# Nanobody edits at the surface of a tRNA endonuclease-like protein

The target is a tRNA endonuclease-like protein from unclassified Caudoviricetes.

Target sequence, possibly a single domain: MMTSKPHYVEYYYPDREDKRKELSHMISSANWMKYHHPELPFCHVPNEGMIPVQYREQLLSSGMKPGCSDFLLLAPRHGFTYAAIELKRATKDISSPVSDKQIEWLKACRAEGACSVVCYGFKSFKVFVEWYLN

Starting nanobody, numbered sequentially along the chain: QVQLQESGGGLVQPGGSLRLSCAASGFTFSDYDMRWYRQAPGEEREFVAFIRWDEGFTNYADSVKGRFTISRDNGKNTLYLQMNSLKPEDTAVYFCVAGLVGLLTSWGQGTQVTVSS

The predicted pose of the binder on its target:
Amino acid sequence: MMTSKPHYVEYYYPDREDKRKELSHMISSANWMKYHHPELPFCHVPNEGMIPVQYREQLLSSGMKPGCSDFLLLAPRHGFTYAAIELKRATKDISSPVSDKQIEWLKACRAEGACSVVCYGFKSFKVFVEWYLN
Amino acid sequence: QVQLQESGGGLVQPGGSLRLSCAASGFTFSDYDMRWYRQAPGEEREFVAFIRWDEGFTNYADSVKGRFTISRDNGKNTLYLQMNSLKPEDTAVYFCVAGLVGLLTSWGQGTQVTVSS
Repeated sequence: MMTSKPHYVEYYYPDREDKRKELSHMISSANWMKYHHPELPFCHVPNEGMIPVQYREQLLSSGMKPGCSDFLLLAPRHGFTYAAIELKRATKDISSPVSDKQIEWLKACRAEGACSVVCYGFKSFKVFVEWYLN
Repeated sequence: QVQLQESGGGLVQPGGSLRLSCAASGFTFSDYDMRWYRQAPGEEREFVAFIRWDEGFTNYADSVKGRFTISRDNGKNTLYLQMNSLKPEDTAVYFCVAGLVGLLTSWGQGTQVTVSS
């Protein structure tokens, strides 16, 4: 189910049998994009949660942005300039909440014309991207 | 029930102008991003213009930039498309589309625009 929030769209197509961690969904999403859309400019943006502590200050000083979305899809569609995609686990009850920093980022992207979304699991990611590119 | 009704289409000579309107009802118009799409015979639907719910951002297909202007009147629940310097390739059925932040939730019936000598 798709739900509009003030600063992003939520894609919630839950798979209640899927207990995988967020990283596993990220890997599935990236592999799916590589297989189906290898020509599109798409990337994972590493956030502080995946970065060794000893490098955190260096990365912040060089422009790492806390709350930056997990993926950027740099293809314009439907009047949007690009898509900013936050990925969560397959269901809300096992996912972390969308943080204030993540909301600030998604809002800022939307102000610049992006399609800002939160996708719950790889299934929701696939539903969104299939819509966005079609 | 969401309703979108386009009007203002017609036959016009190359270089002419038309203003399309879309009357909206059955939802809170000011909460929705609005779009124009078009479809020529035998072709897929094509994005034309976008306006955000707050009017703070607009965007256009490259083929219409500088010639078309999207606008909205949230007090009248109406979307507009001012089409100037019309070309034969602008001939299509034009659709009004309502969406919430990246969702294309409702489509109008369309209005025919024909640009011909």

All structures and binding outcomes described here are computed predictions, not measurements.

## Contacts around the target's loops

Round 1 makes the CDR2 edit F57T, and the variant ranks worse than the starting design, which remains the baseline. The binder's Phe57 lies against the target's Glu112 and Gly113, where a helix gives way to a loop. With threonine, the complex cannot be modelled reliably. A small, polar side chain probably cannot replace the broad face of the ring.

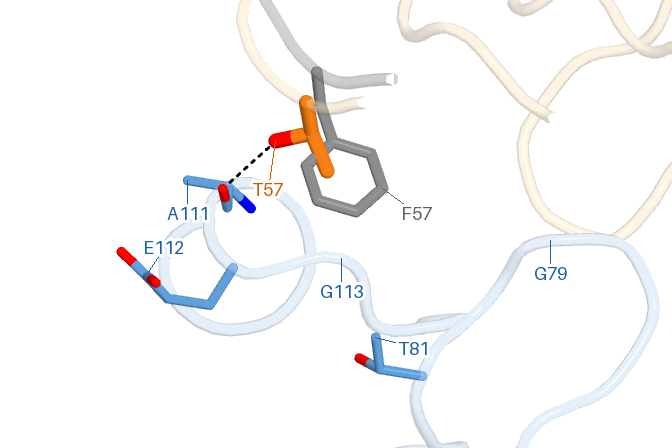
F57T near the target's Glu112 and Gly113, with the old side chain in gray, the new one in orange and target residues in blue. Dashes in these pictures mark polar contacts in a single prediction; only those that persist from model to model count as bonds in the text.

Round 2 combines R35L in CDR1, F50Y in CDR2 and L100Y in CDR3, for a predicted loss. In the baseline, the binder's Arg35 hydrogen-bonds to the backbone of target His78, Phe50 rests on target Gly79, and Leu100 only grazes target Ser4. A leucine side chain cannot form that hydrogen bond, but the variant has no dependable pose and the loss cannot be assigned to one edit. None is kept.

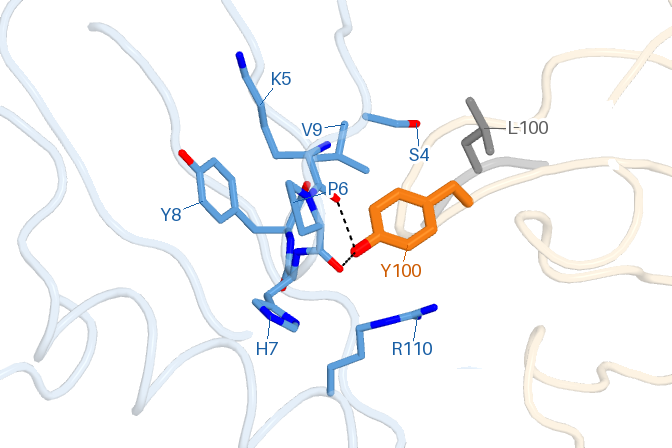
L100Y beside the target's Ser4 to Val9 segment and Arg110.

## CDR3 and the region of target Trp131

In round 3, the CDR3 edits L100K, V101I and L103G together give stronger predicted binding and become the baseline. Where the binder's Val101 met only target Val9, Ile101 also reaches Phe80, Cys115 and Trp131, a largely nonpolar patch suited to the longer side chain. Lys100 brushes target Trp131, while Gly103 gives up leucine's packing against target Met2 and only skims Met2 and Trp131. The wider reach of Ile101 is a plausible contributor, although this round does not separate the edits.

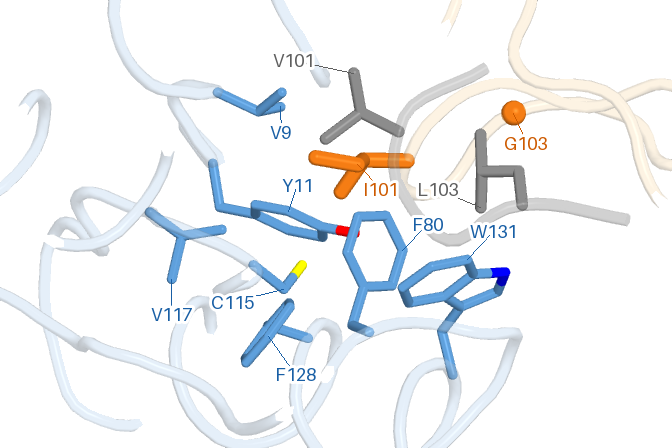
V101I and L103G near the target's Val9, Phe80, Cys115 and Trp131, with the old binder laid onto the new pose.

Round 4 tests the reversion K100L, which ranks far worse, so lysine stays. The binder's Lys100 has only marginal contact with target Trp131, yet restoring leucine leaves the placement of the nanobody uncertain. Lysine evidently matters to the prediction alongside Ile101 and Gly103, but its contacts do not explain why.

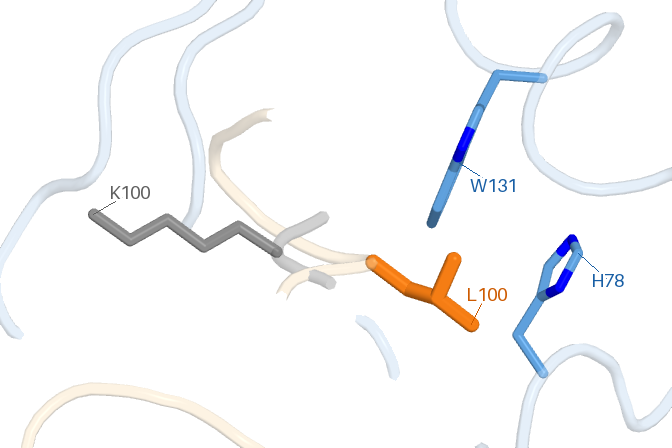
K100L with the target's His78 and Trp131.

Round 5 brings together R35Y, N59S in CDR2 and G102S in CDR3, and the result is a much poorer predicted binder that is not retained. The binder's Arg35 and Asn59 hydrogen-bond to the backbone of target His78 and Gly79, respectively, while Gly102 sits lightly by target Met2, Tyr11 and Trp131. No reliable pose emerges for the variant. Disturbed backbone bonds or an altered CDR3 shape could each be responsible.

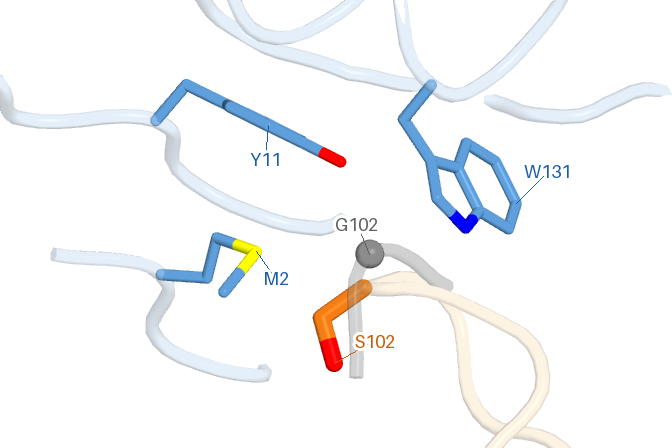
G102S near the target's Met2, Tyr11 and Trp131, with the variant laid onto the earlier design's pose.

## CDR2 between target Gly79 and Gly113

The charge reversal R52E in round 6 leaves predicted binding about the same, and the baseline keeps arginine. The binder's Arg52 hydrogen-bonds to the backbone of target Arg110, at the price of bringing like charges together. Glu52 loses that bond but lies against Arg110 and forms a salt bridge with it. The two arrangements appear to be of similar worth.

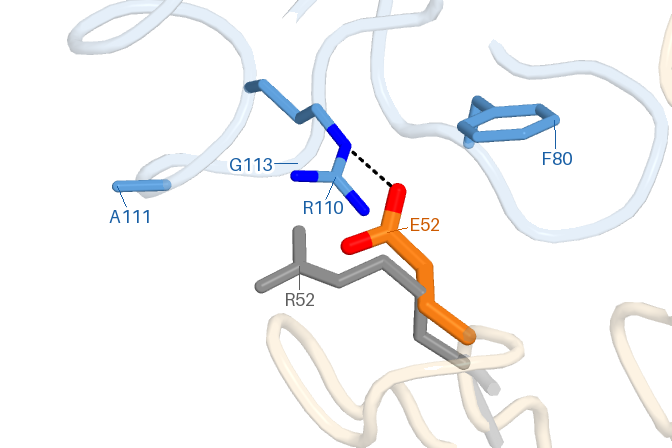
R52E with the target's Arg110, Ala111 and Gly113.

Round 7 introduces N59Q, which is computed to be unfavorable and is set aside. The binder's Asn59 hydrogen-bonds to the backbone of target Gly79, whereas Gln59 merely grazes Gly79 and Thr81. The binder's Phe57 also loses a contact with target Thr81. Because the amide group is the same, the extra methylene probably carries it out of bonding position.

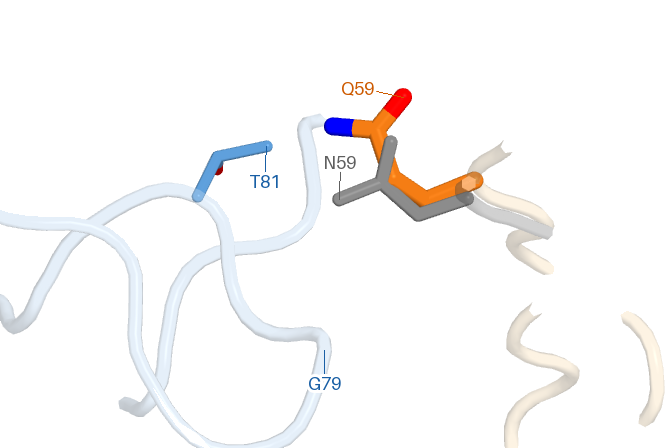
N59Q beside the target's Gly79 and Thr81.

With F57L in round 8, predicted binding is much weaker and the baseline stands. The binder's Phe57 here spans target Thr81, Glu112 and Gly113, and the leucine variant cannot be placed with confidence. Taken with the threonine result, this suggests that hydrophobicity is not enough. A flat ring may be needed to cover the backbone exposed at the target's glycine.

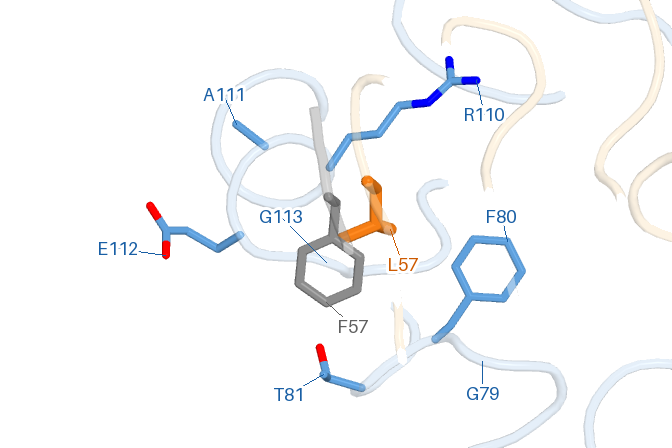
F57L with the target's Thr81, Glu112 and Gly113.

## The flanks at target Trp131 and Arg110

Round 9 makes G103H in CDR3, a predicted gain that becomes the baseline. The binder's Gly103 only skims target Met2 and Trp131, while His103 forms a hydrogen bond to Trp131 through its own backbone. Since the imidazole does not make this bond, histidine may help by favoring a loop shape that presents the main chain. The gain comes even though the binder's Phe57 loses contact with target Thr81.

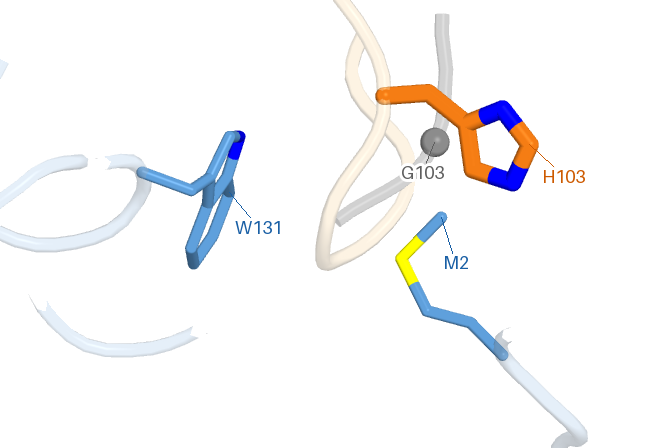
G103H beside the target's Met2 and Trp131.

In round 10, the CDR2 edit E55D ranks better and is carried forward. The binder's Glu55 has no consistent contact with the target, and Asp55 makes only a glancing one with target Arg110. The shorter side chain may hold its negative charge more steadily near that arginine, but so light a contact does not fully explain the result.

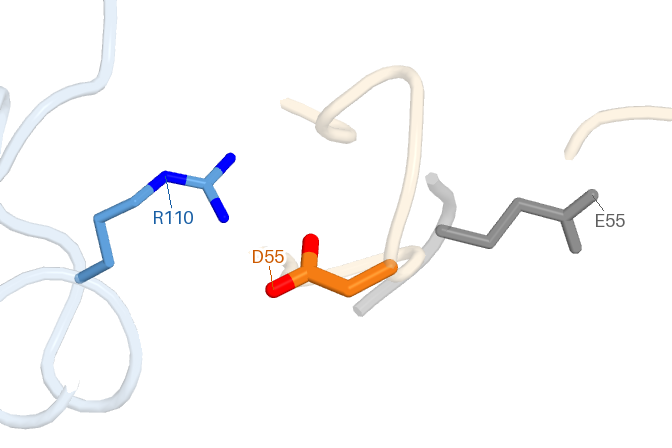
E55D near the target's Arg110.

## Target Phe80 and its neighbors

Round 11 tries F50V, giving a large predicted loss, and phenylalanine is retained. In the current baseline, the binder's Phe50 covers both Gly79 and Phe80 of the target. Val50 reaches only Gly79, and the backbone bond from the binder's His103 to target Trp131 disappears as well. Removing the contact between the aromatic residues may unsettle the interface beyond CDR2.

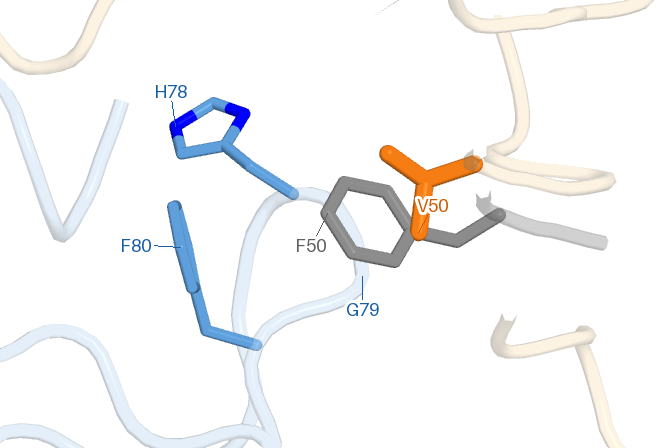
F50V against the target's His78, Gly79 and Phe80.

Round 12 applies F50Y, D54E in CDR2 and G102L, a set that ranks far worse and is dropped. The binder's Tyr50 keeps target Gly79 but loses Phe80, while Glu54 preserves the salt bridge that Asp54 makes with target Arg110. Unlike the lightly touching glycine, Leu102 presses against target His78, Phe80 and Tyr132.

Meanwhile, the binder's Ile101 leaves target Phe80, Cys115 and Trp131 and picks up Met2. New packing of binder Asn59 against target Gly79, and of binder His103 against target Trp131, does not compensate. Leucine may be displacing Ile101, though no edit is isolated here.

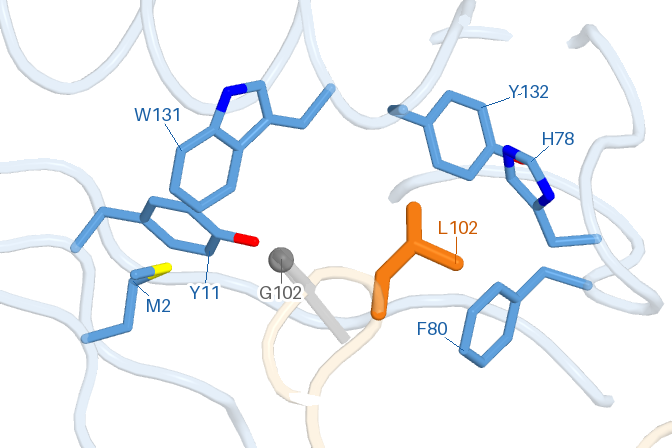
G102L among the target's Met2, His78, Phe80, Trp131 and Tyr132.

G102K alone, in round 13, is computed to be strongly unfavorable, so glycine stays. The binder's Lys102 lies along target Trp131, which glycine only brushes. However, the binder's Ile101 again trades target Phe80 and Cys115 for Met2, and the His103 backbone bond to target Trp131 is lost. A side chain at this position seems to gain contact at its neighbors' expense.

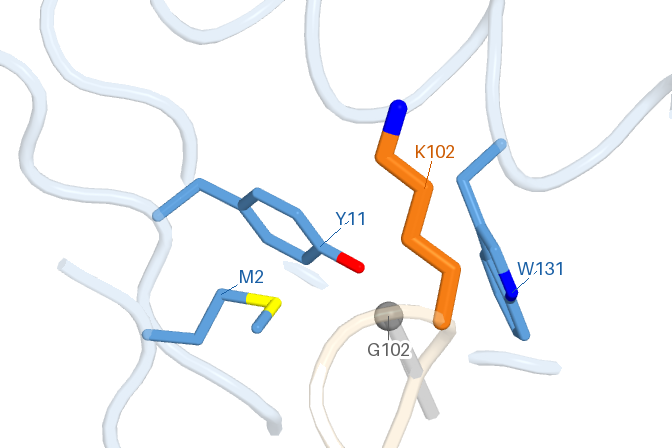
G102K near the target's Met2, Tyr11 and Trp131.

Round 14 substitutes H103I and yields a poorer predicted binder, leaving the baseline unchanged. In that baseline, the binder's His103 rests against target Met2 as well as bonding to Trp131, and Ile103 keeps only the Met2 contact. Elsewhere, binder Asn59 gains packing with target Gly79 and Ile101 with target Tyr11, while Arg35 loses its packing with target His78. Beta-branched isoleucine may disfavor the backbone shape that the hydrogen bond requires.

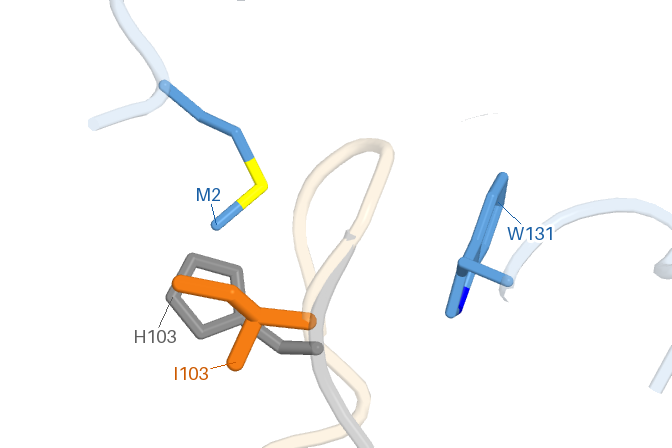
H103I with the target's Met2 and Trp131.

In round 15, G102I weakens predicted binding and is not adopted. The binder's Ile102 settles against target Met2 in place of glycine's faint contacts, and binder Asn59 and Ile101 add packing with target Gly79 and Tyr11, respectively. Even so, the His103 backbone bond to target Trp131 is lost again. Glycine's small size or backbone freedom probably lets its neighbors sit well.

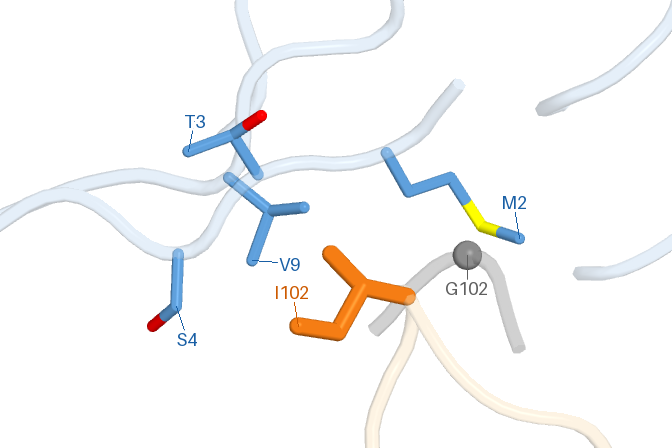
G102I near the target's Met2, Thr3, Ser4 and Val9, with the old binder laid onto the new pose.

Round 16 makes F50Q, which ranks far below the baseline and is discarded. The binder's Gln50 stays against target Gly79 and adds a hydrogen bond to its backbone, but lacks phenylalanine's contact with target Phe80. Binder Asp55 gains a salt bridge to target Arg110, while His103 slips off target Met2. As with valine and tyrosine, Phe80 is no longer engaged, and the new polar contacts apparently cannot make up for it.

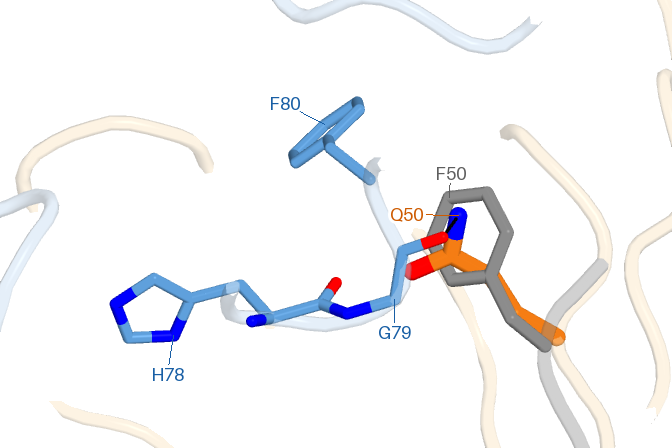
F50Q with the target's His78, Gly79 and Phe80.

Round 17 tests R52K, for a large predicted loss, and arginine is kept. The binder's Arg52 lies against target Arg110 and hydrogen-bonds to the backbone of Arg110 and Ala114. The lysine variant has no trustworthy pose. Lysine plausibly retains the charge repulsion without the guanidinium group's spread of hydrogen bonds, whereas glutamate could offset lost bonding with a salt bridge.

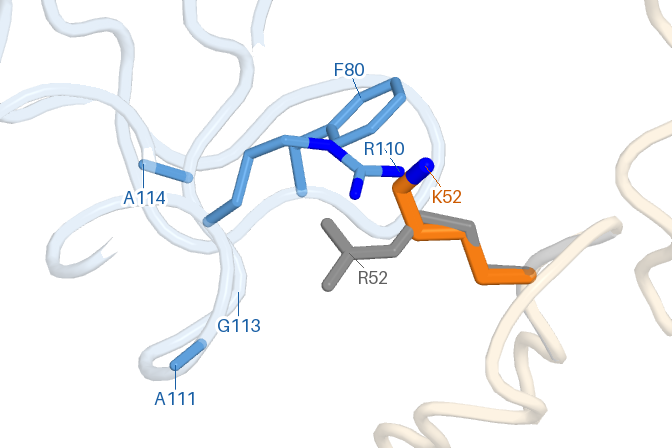
R52K near the target's Arg110 and Ala114, with the variant laid onto the earlier design's pose.

## What the target asks of a binder

The best design is the baseline set in round 10, which differs from the start by E55D, L100K, V101I and L103H. It ranks far better than the starting nanobody, and its interface is predicted with moderate confidence.

Best design: QVQLQESGGGLVQPGGSLRLSCAASGFTFSDYDMRWYRQAPGEEREFVAFIRWDDGFTNYADSVKGRFTISRDNGKNTLYLQMNSLKPEDTAVYFCVAGKIGHLTSWGQGTQVTVSS

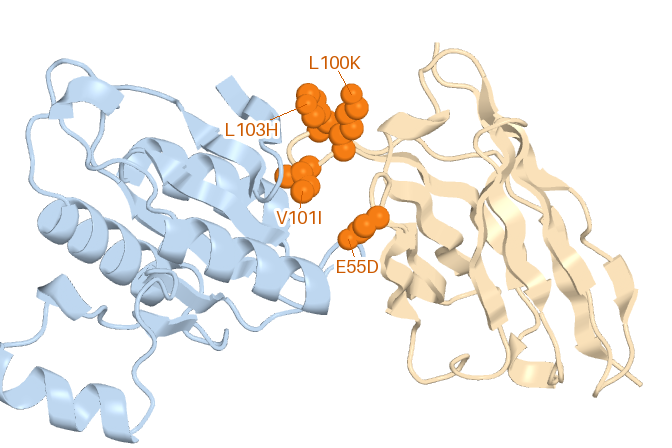
The whole final complex, with the target in pale blue, the binder in pale orange and the side chains that differ from the start as orange spheres.

Along the target's loops, the predictions favor flat aromatic rings and well-placed backbone hydrogen bonds. The binder's Phe50 covers target Gly79 and Phe80, framework Phe47 also rests on Gly79, and Phe57 covers target Glu112 and Gly113. Binder Arg35 and Asn59 bond to the backbone of target His78 and Gly79, although Arg35 is never edited alone. Near target Arg110, the favored binder residues are a salt-bridging Asp54, a short acidic Asp55, and either arginine or glutamate at position 52.

In CDR3, the predictions favor a nonpolar Ile101 against target Val9, Phe80, Cys115 and Trp131. It is flanked by Lys100, whose benefit is unexplained, and a compact Gly102, with His103 meeting target Met2 and bonding through its backbone to Trp131.

On the binder, the predictions argue against nonaromatic replacements at 50 or 57, lysine at 52, a longer amide at 59, leucine at 100, bulk at 102 and isoleucine at 103. Added contacts bring no predicted gain in the variants that loosen the hold on target Phe80 or Trp131.